Client: A phenylalanine on a helix of the DUF397 domain-containing protein from Thermoproteus tenax faces a proline and two leucines of an 87-residue minibinder. What else makes up this site?

The target sequence is: MIAVLGANARGLPGIREIKSLDELASWELLVVVGDRDLAERVGAAFFTREEWNRFLEVYAAELTKESSRRIDQPPAP

The starting binder is: HSLNMVLIWYSVFRDERLARKYRPKAIRQFRRMLRRHRNNIRLLRFIRLIIRPLIRLVADKPETREFFEELLRLIEELIEEIEAEQQ

Structure prediction before any mutation:
Amino acid sequence: MIAVLGANARGLPGIREIKSLDELASWELLVVVGDRDLAERVGAAFFTREEWNRFLEVYAAELTKESSRRIDQPPAP
Amino acid sequence: HSLNMVLIWYSVFRDERLARKYRPKAIRQFRRMLRRHRNNIRLLRFIRLIIRPLIRLVADKPETREFFEELLRLIEELIEEIEAEQQ
């Protein structure tokens, strides 16, 4: 699961918004949005707000594709 | 730490010179991470899910895109192997 600090997770599965580092679970992948110095200090991935919004958009599309693939697709020959 | 390497590499390897320079070392590190976590198929599937958006986000950077495409090949190969074993 991704924990994101400094931006909204938009309720997407696999991504959780946190308000402080105290909320971070040991199994979560940390993303820090908008604060490069903090990201570097704690060893997290840094995203700008624009990059984070683009990532969420593409991530949501990939989730939809996974669901659609299971519904009605036979195996490829 | 090691699980977050893929997202950190996205942040750093927007510079294609760094992607090209450190690709062999990064690939070795990724292979070690895959071996370490081969018993955690849910984690591997989640990392695969993250890599696919990253490839689209760096589509205009060929060296960086090729790097993440290789990561995708490696993790998909491992997931397929594990799923075949589980039947």
């Amino acid at each position: 699961m991704i924990a994101v600090l400094g931006a909204n997770a938009r309720g997407l599965p696999g991504i959780r918004e946190i308000k402080s580092l105290d909320e971070l679970a040991s199994w979560e992948l940390l993303v820090v949005v908008g604060d490069r110095d903090l990201a570097e200090r704690v060893g997290a991935a840094f995203f700008t707000r624009e990059e984070w919004n683009r990532f969420l958009e593409v991530y949501a599309a990939e989730l939809t594709k996974e669901s659609s693939r299971r519904i009605d697709q036979p195996p490829a020959p | 730490h090691s699980l977050n390497m893929v997202l950190i590499w996205y942040s750093v390897f927007r510079d294609e010179r760094l992607a090209r320079k450190y690709r062999p070392k990064a690939i070795r590190q990724f292979r070690r991470m895959l071996r370490r976590h081969r018993n955690n198929i849910r984690l591997l599937r989640f990392i695969r899910l993250i890599i696919r958006p990253l490839i689209r986000l760096v589509a205009d950077k060929p060296e960086t895109r090729e790097f993440f495409e290789e990561l995708l090949r490696l993790i998909e190969e491992l997931i397929e192997e594990i799923e075949a074993e589980q039947q």

Consultant: That phenylalanine is target F55. Binder helix 3 lies along its helix and also reaches target M1 and I2, while binder helix 1 meets the strands carrying target L29 and A45 to F47. All the structures and binding effects here come from a prediction model, with no laboratory measurement behind them.

Client: With the starting design as the reference, what does L54E do? Binder L54, in helix 3, rests against target F55.

Consultant: It brings a large predicted loss. The variant cannot be placed reliably on the target, so its contacts are unknown. The likely cause is that a charged carboxylate is costly to bury against an aromatic ring where leucine fits comfortably.

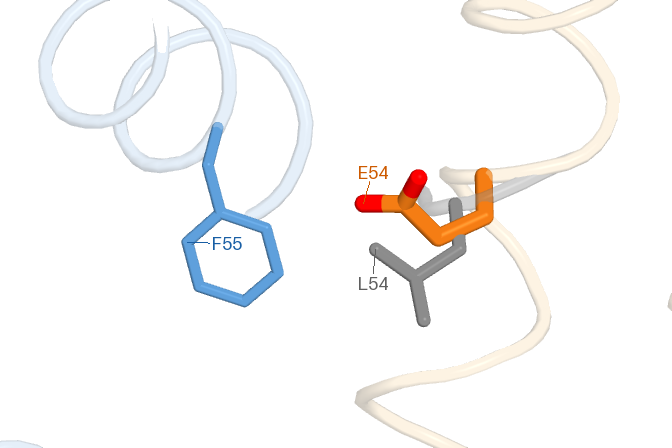
Binder swap L54E is laid onto the earlier pose near target F55, with the old side chain gray, the new one orange and target residues blue. Throughout, dashed lines are the polar contacts of just the one model drawn; only those that persist from model to model count as bonds in the text.

Client: And L3E? Binder L3, in helix 1, touches target L29.

Consultant: Predicted binding is about the same, so the reference stays. The glutamate only grazes L29, which suggests that this hydrophobic contact near the binder's end contributes little.

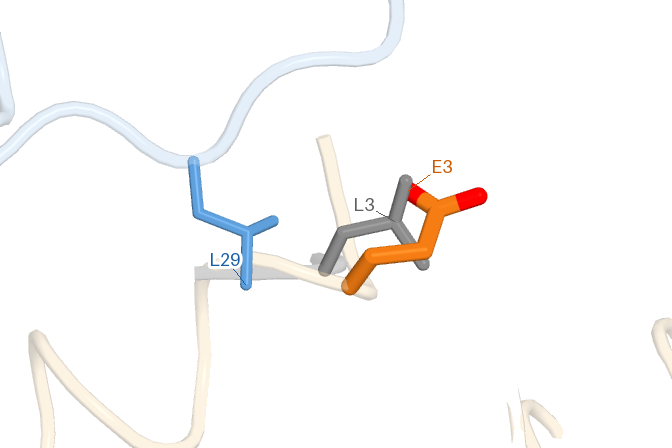
Binder swap L3E is shown beside target L29.

Client: Binder Y10, also in helix 1, lies against target F47. How does Y10E fare?

Consultant: It is inferior by the score. The glutamate merely brushes target A44, A45 and F46, and the pose shifts. Binder F13 picks up target F47 and E51, but binder L3 and N4 lose their packing with target L29, and binder L7 leaves target I2. The ring probably helps hold helix 1 in position.

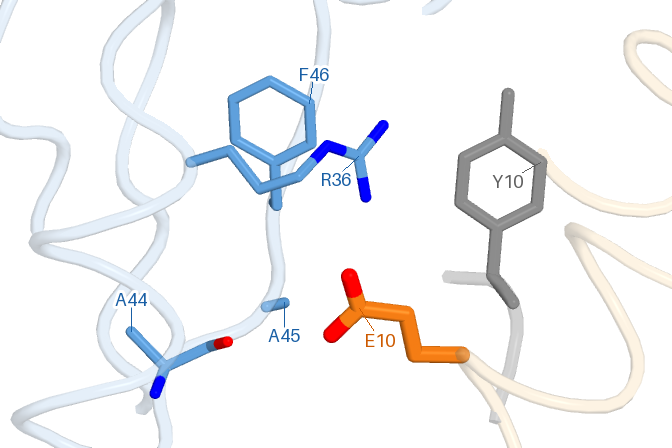
Binder swap Y10E is shown with target R36, A44, A45 and F46, the old binder laid onto the new pose.

Client: What about S11T? Binder S11, in helix 1, hydrogen bonds to the backbone of target F46.

Consultant: The predicted effect is positive, and this variant becomes the reference. Threonine keeps the hydrogen bond and also nestles against target F46. Its extra methyl group plausibly adds packing while preserving the hydroxyl that suits the strand's backbone.

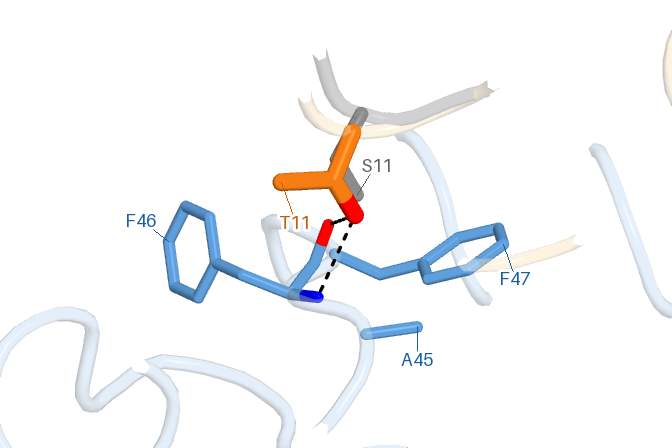
Binder swap S11T is shown with target A45, F46 and F47.

Client: The binder's own F46, in helix 3, contacts target M1, I2 and G14. What happens with F46M?

Consultant: That swap is expected to reduce affinity. Methionine retains M1 and G14 but loses I2. Two hydrogen bonds also disappear, from binder Y10 to target E51 and from binder T11 to the target F46 backbone. A flexible chain may fill this spot less well than a broad ring.

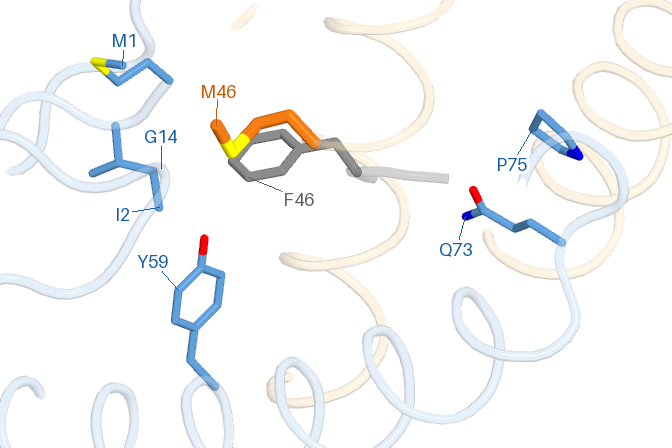
Binder swap F46M is shown with target residues including M1, I2, G14 and Y59.

Client: And F46L, replacing the same ring against target M1, I2 and G14?

Consultant: Predicted binding is weaker, so the phenylalanine stays. Leucine makes only glancing contact with target M1 and Y59. Binder T11 takes over target A45 from binder I8 and loses its backbone hydrogen bond. Together, the two swaps suggest that this position needs the ring's size or shape as well as its hydrophobicity.

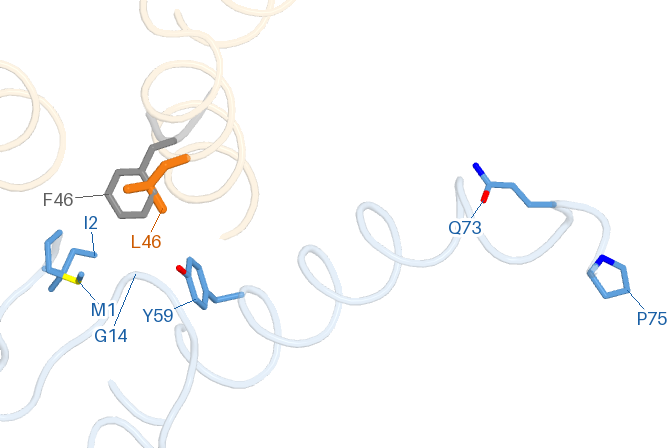
Binder swap F46L is shown with target residues including M1, I2, G14 and Y59.

Client: In the reference, binder L54 touches both target F47 and F55. What does L54Y give?

Consultant: The predicted effect is strongly negative, and no trustworthy pose emerges. Tyrosine may be too bulky for the space between those rings, or its hydroxyl may lack a partner. Taken with L54E, this points to a need for a moderately sized nonpolar side chain.

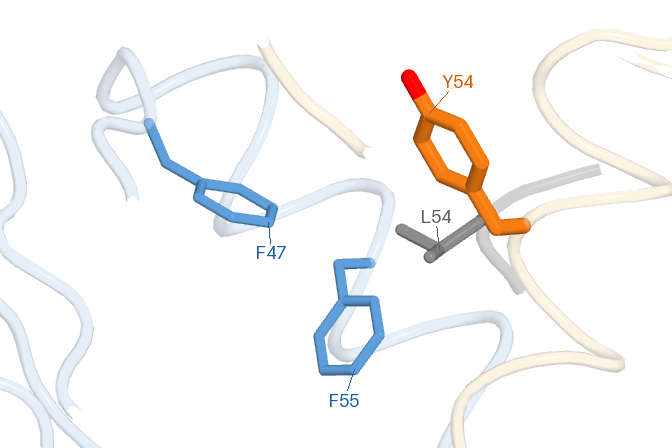
Binder swap L54Y is shown with target F47 and F55.

Client: Binder P53, in helix 3, sits against target F55, V58 and Y59. How does P53V compare?

Consultant: It gives a large predicted gain, so the reference now carries S11T/P53V. Valine keeps those partners and also reaches target E62. Elsewhere, binder T11, I47 and R56 gain packing with target F47, L29 and E62, respectively, while binder L7 leaves target F47 and the hydrogen bonds from binder Y10 and T11 are lost.

Proline lacks the amide hydrogen that a helix needs for regular hydrogen bonding. Valine may therefore let helix 3 settle better while still offering a nonpolar surface to this patch.

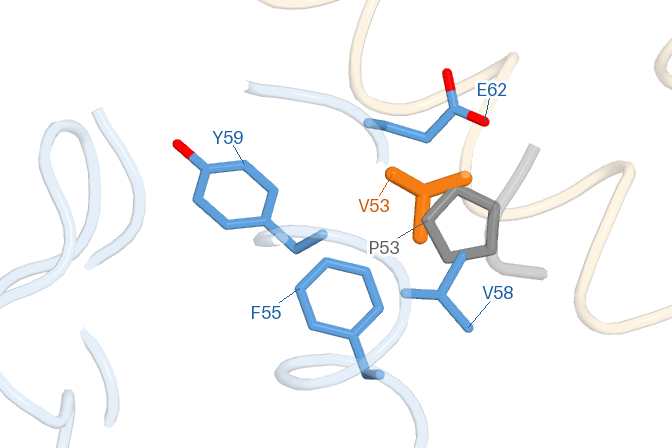
Binder swap P53V is shown with target F55, V58, Y59 and E62.

Client: What about R14V? Binder R14, in helix 1, forms a salt bridge with target E51.

Consultant: The variant is level with the reference by the score and is not kept. Valine has no consistent target contact, while binder N4 gains packing with target L30. The salt bridge seems dispensable, perhaps because water competes for both charges.

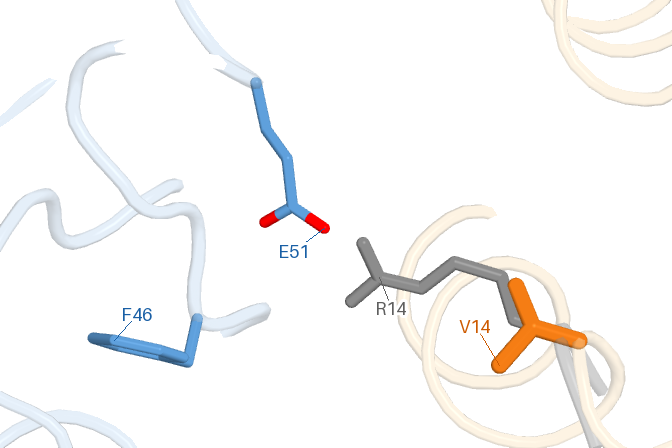
Binder swap R14V is shown with target F46 and E51.

Client: Binder H1, in the loop before helix 1, just brushes target S26 and E28. What does H1F do?

Consultant: It produces a predicted loss. Phenylalanine only skims S26, and binder R45 is no longer close to the like charge of target R70. These contacts do not explain the result.

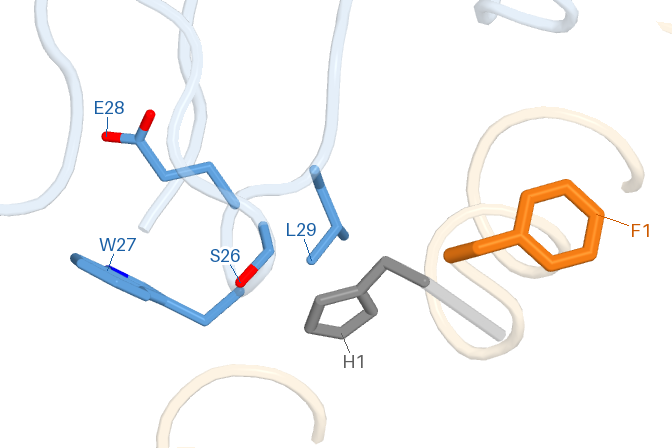
Binder swap H1F is shown with target S26, W27, E28 and L29.

Client: And V53Q? Binder V53 contacts target F55, V58, Y59 and E62.

Consultant: Predicted binding is far weaker, so valine stays. There is no dependable pose to inspect. Glutamine generally suits helices, so backbone preference alone is unlikely to govern this position. Proline and valine are both compact and nonpolar, and a longer, polar side chain probably fits this largely hydrophobic patch poorly.

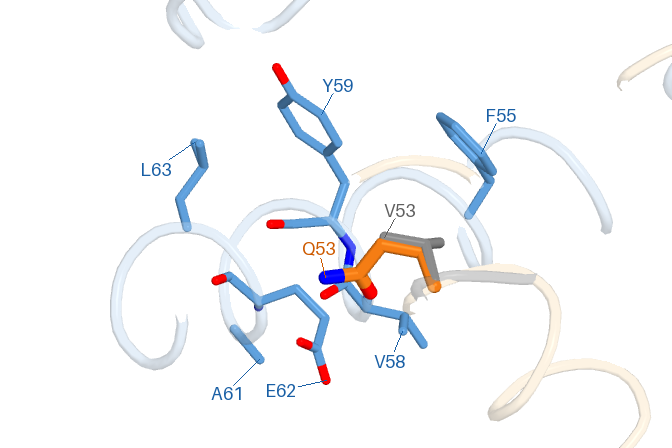
Binder swap V53Q is laid onto the earlier pose, with target residues including F55, V58, Y59 and E62.

Client: Binder R52, in helix 3, forms a salt bridge with target E66 and lies near the positive target R69. What comes of R52H?

Consultant: The predicted effect is neutral, and the reference is unchanged. Histidine makes only faint contact with target E62. Losing an attraction and a repulsion together may roughly cancel out.

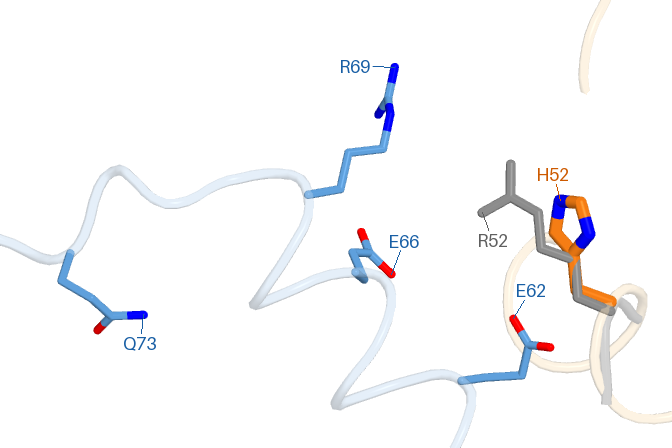
Binder swap R52H is shown with target E62, E66, R69 and Q73.

Client: How about N4L? Binder N4, in helix 1, touches target L29 and hydrogen bonds to the backbone of target L30.

Consultant: This variant is inferior by the score. Leucine still meets L29, but its side chain cannot make the hydrogen bond. That is the likely cost, since an available backbone group on a strand favors a polar partner even among hydrophobic neighbors.

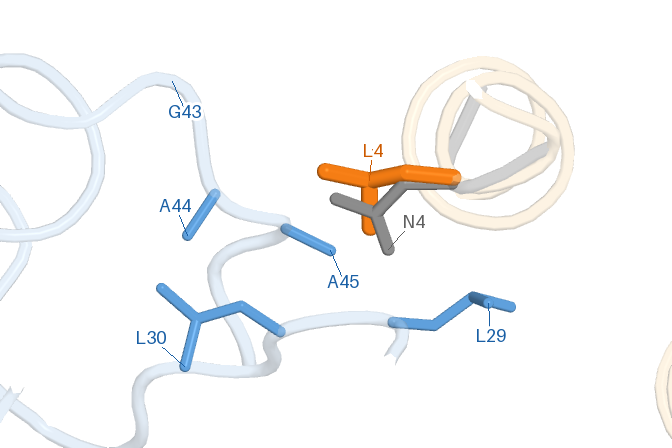
Binder swap N4L is shown with target L29, L30, G43, A44 and A45.

Client: Binder R48, in helix 3, pairs with target E66 and sits near target R70. What does R48H change?

Consultant: Expected affinity hardly moves, and arginine is retained. Histidine has no lasting target contact, while binder R52 gains a salt bridge with target E62. That new pairing, along with relief from the repulsion by R70, may offset the lost bridge.

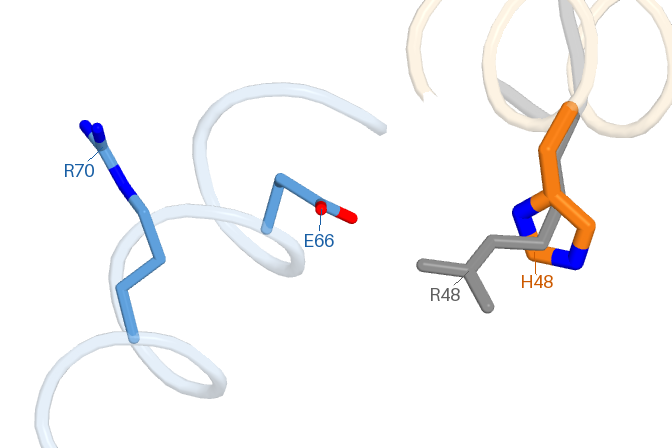
Binder swap R48H is shown with target E66 and R70.

Client: And I8Y? Binder I8, in helix 1, leans on target A45.

Consultant: The swap is expected to reduce affinity. Despite its size, tyrosine scarcely reaches A45. Isoleucine carries its bulk close to the backbone, which probably suits this small partner better than a long, rigid side chain does.

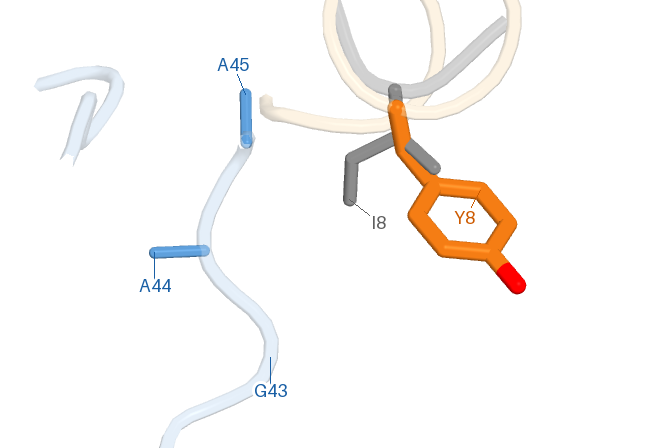
Binder swap I8Y is shown with target G43, A44 and A45.

Client: Binder V12, in helix 1, has no regular contact with the target. What happens with V12E?

Consultant: There is no clear predicted gain or loss, so valine remains. Glutamate finds no steady partner either, and the position presumably tolerates a charge because it lies outside the interface.

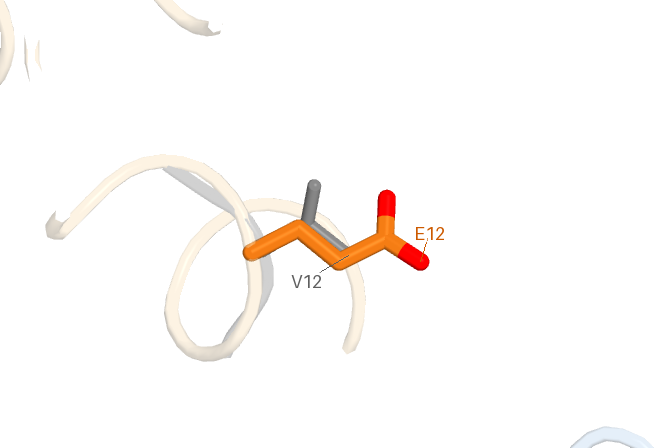
Binder swap V12E is shown with no target residue close enough to be drawn.

Client: What does Y10F do, where binder Y10 rests on target F47?

Consultant: Predicted binding is essentially unchanged, and the reference keeps tyrosine. Phenylalanine makes the same contact with F47. Set beside Y10E, this suggests that the ring matters and the hydroxyl is optional.

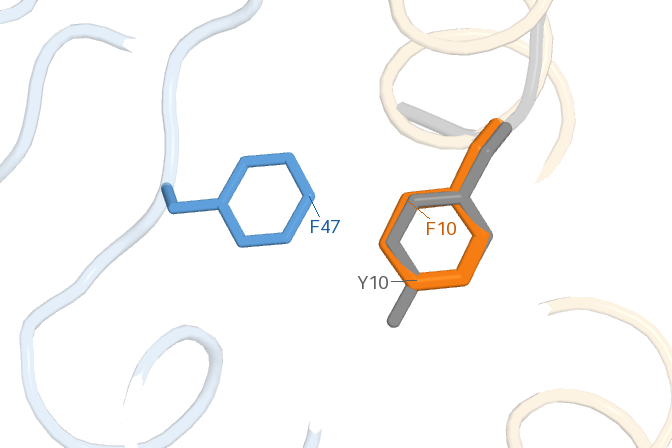
Binder swap Y10F is shown beside target F47.

Client: Which design is best overall?

Consultant: The S11T/P53V variant, which is far superior to the start by the score and has a confidently predicted interface.

Its sequence is: HSLNMVLIWYTVFRDERLARKYRPKAIRQFRRMLRRHRNNIRLLRFIRLIIRVLIRLVADKPETREFFEELLRLIEELIEEIEAEQQ

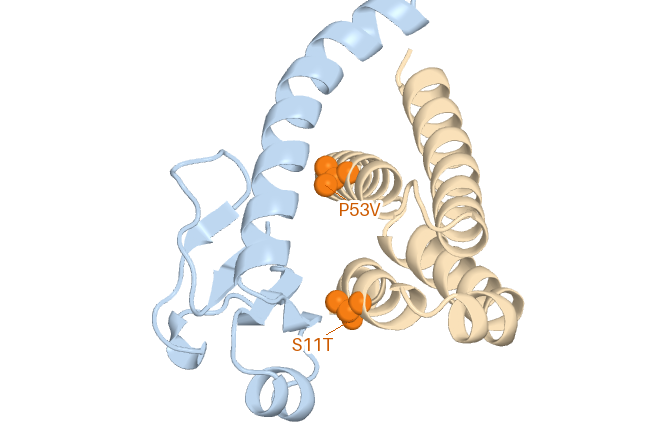
The whole final complex is shown with the target pale blue, the binder pale orange and the side chains changed by S11T/P53V as orange spheres.

Client: What does this target want from a binder?

Consultant: Above all, the predictions favor compact nonpolar side chains against the helix bearing target F55, V58 and Y59: valine at binder position 53 and leucine at 54. Binder L49, I50 and L57 extend that surface, though no swap tests them. Aromatic rings are favored at binder position 46, against target M1, I2 and G14, and at binder position 10, against target F47.

Along the target's strands, they favor binder N4 for its hydrogen bond to the backbone, with the branched I8 and T11 for close packing. Binder L3, V12, R14, R48 and R52 each tolerate the single swap tried, so those individual salt bridges appear secondary.

The predictions argue against polar or charged side chains at binder positions 53 and 54, tyrosine at 8 or 54, phenylalanine at 1, removing the ring at 10 or 46, and trading the hydrogen bond at 4 for a purely hydrophobic contact.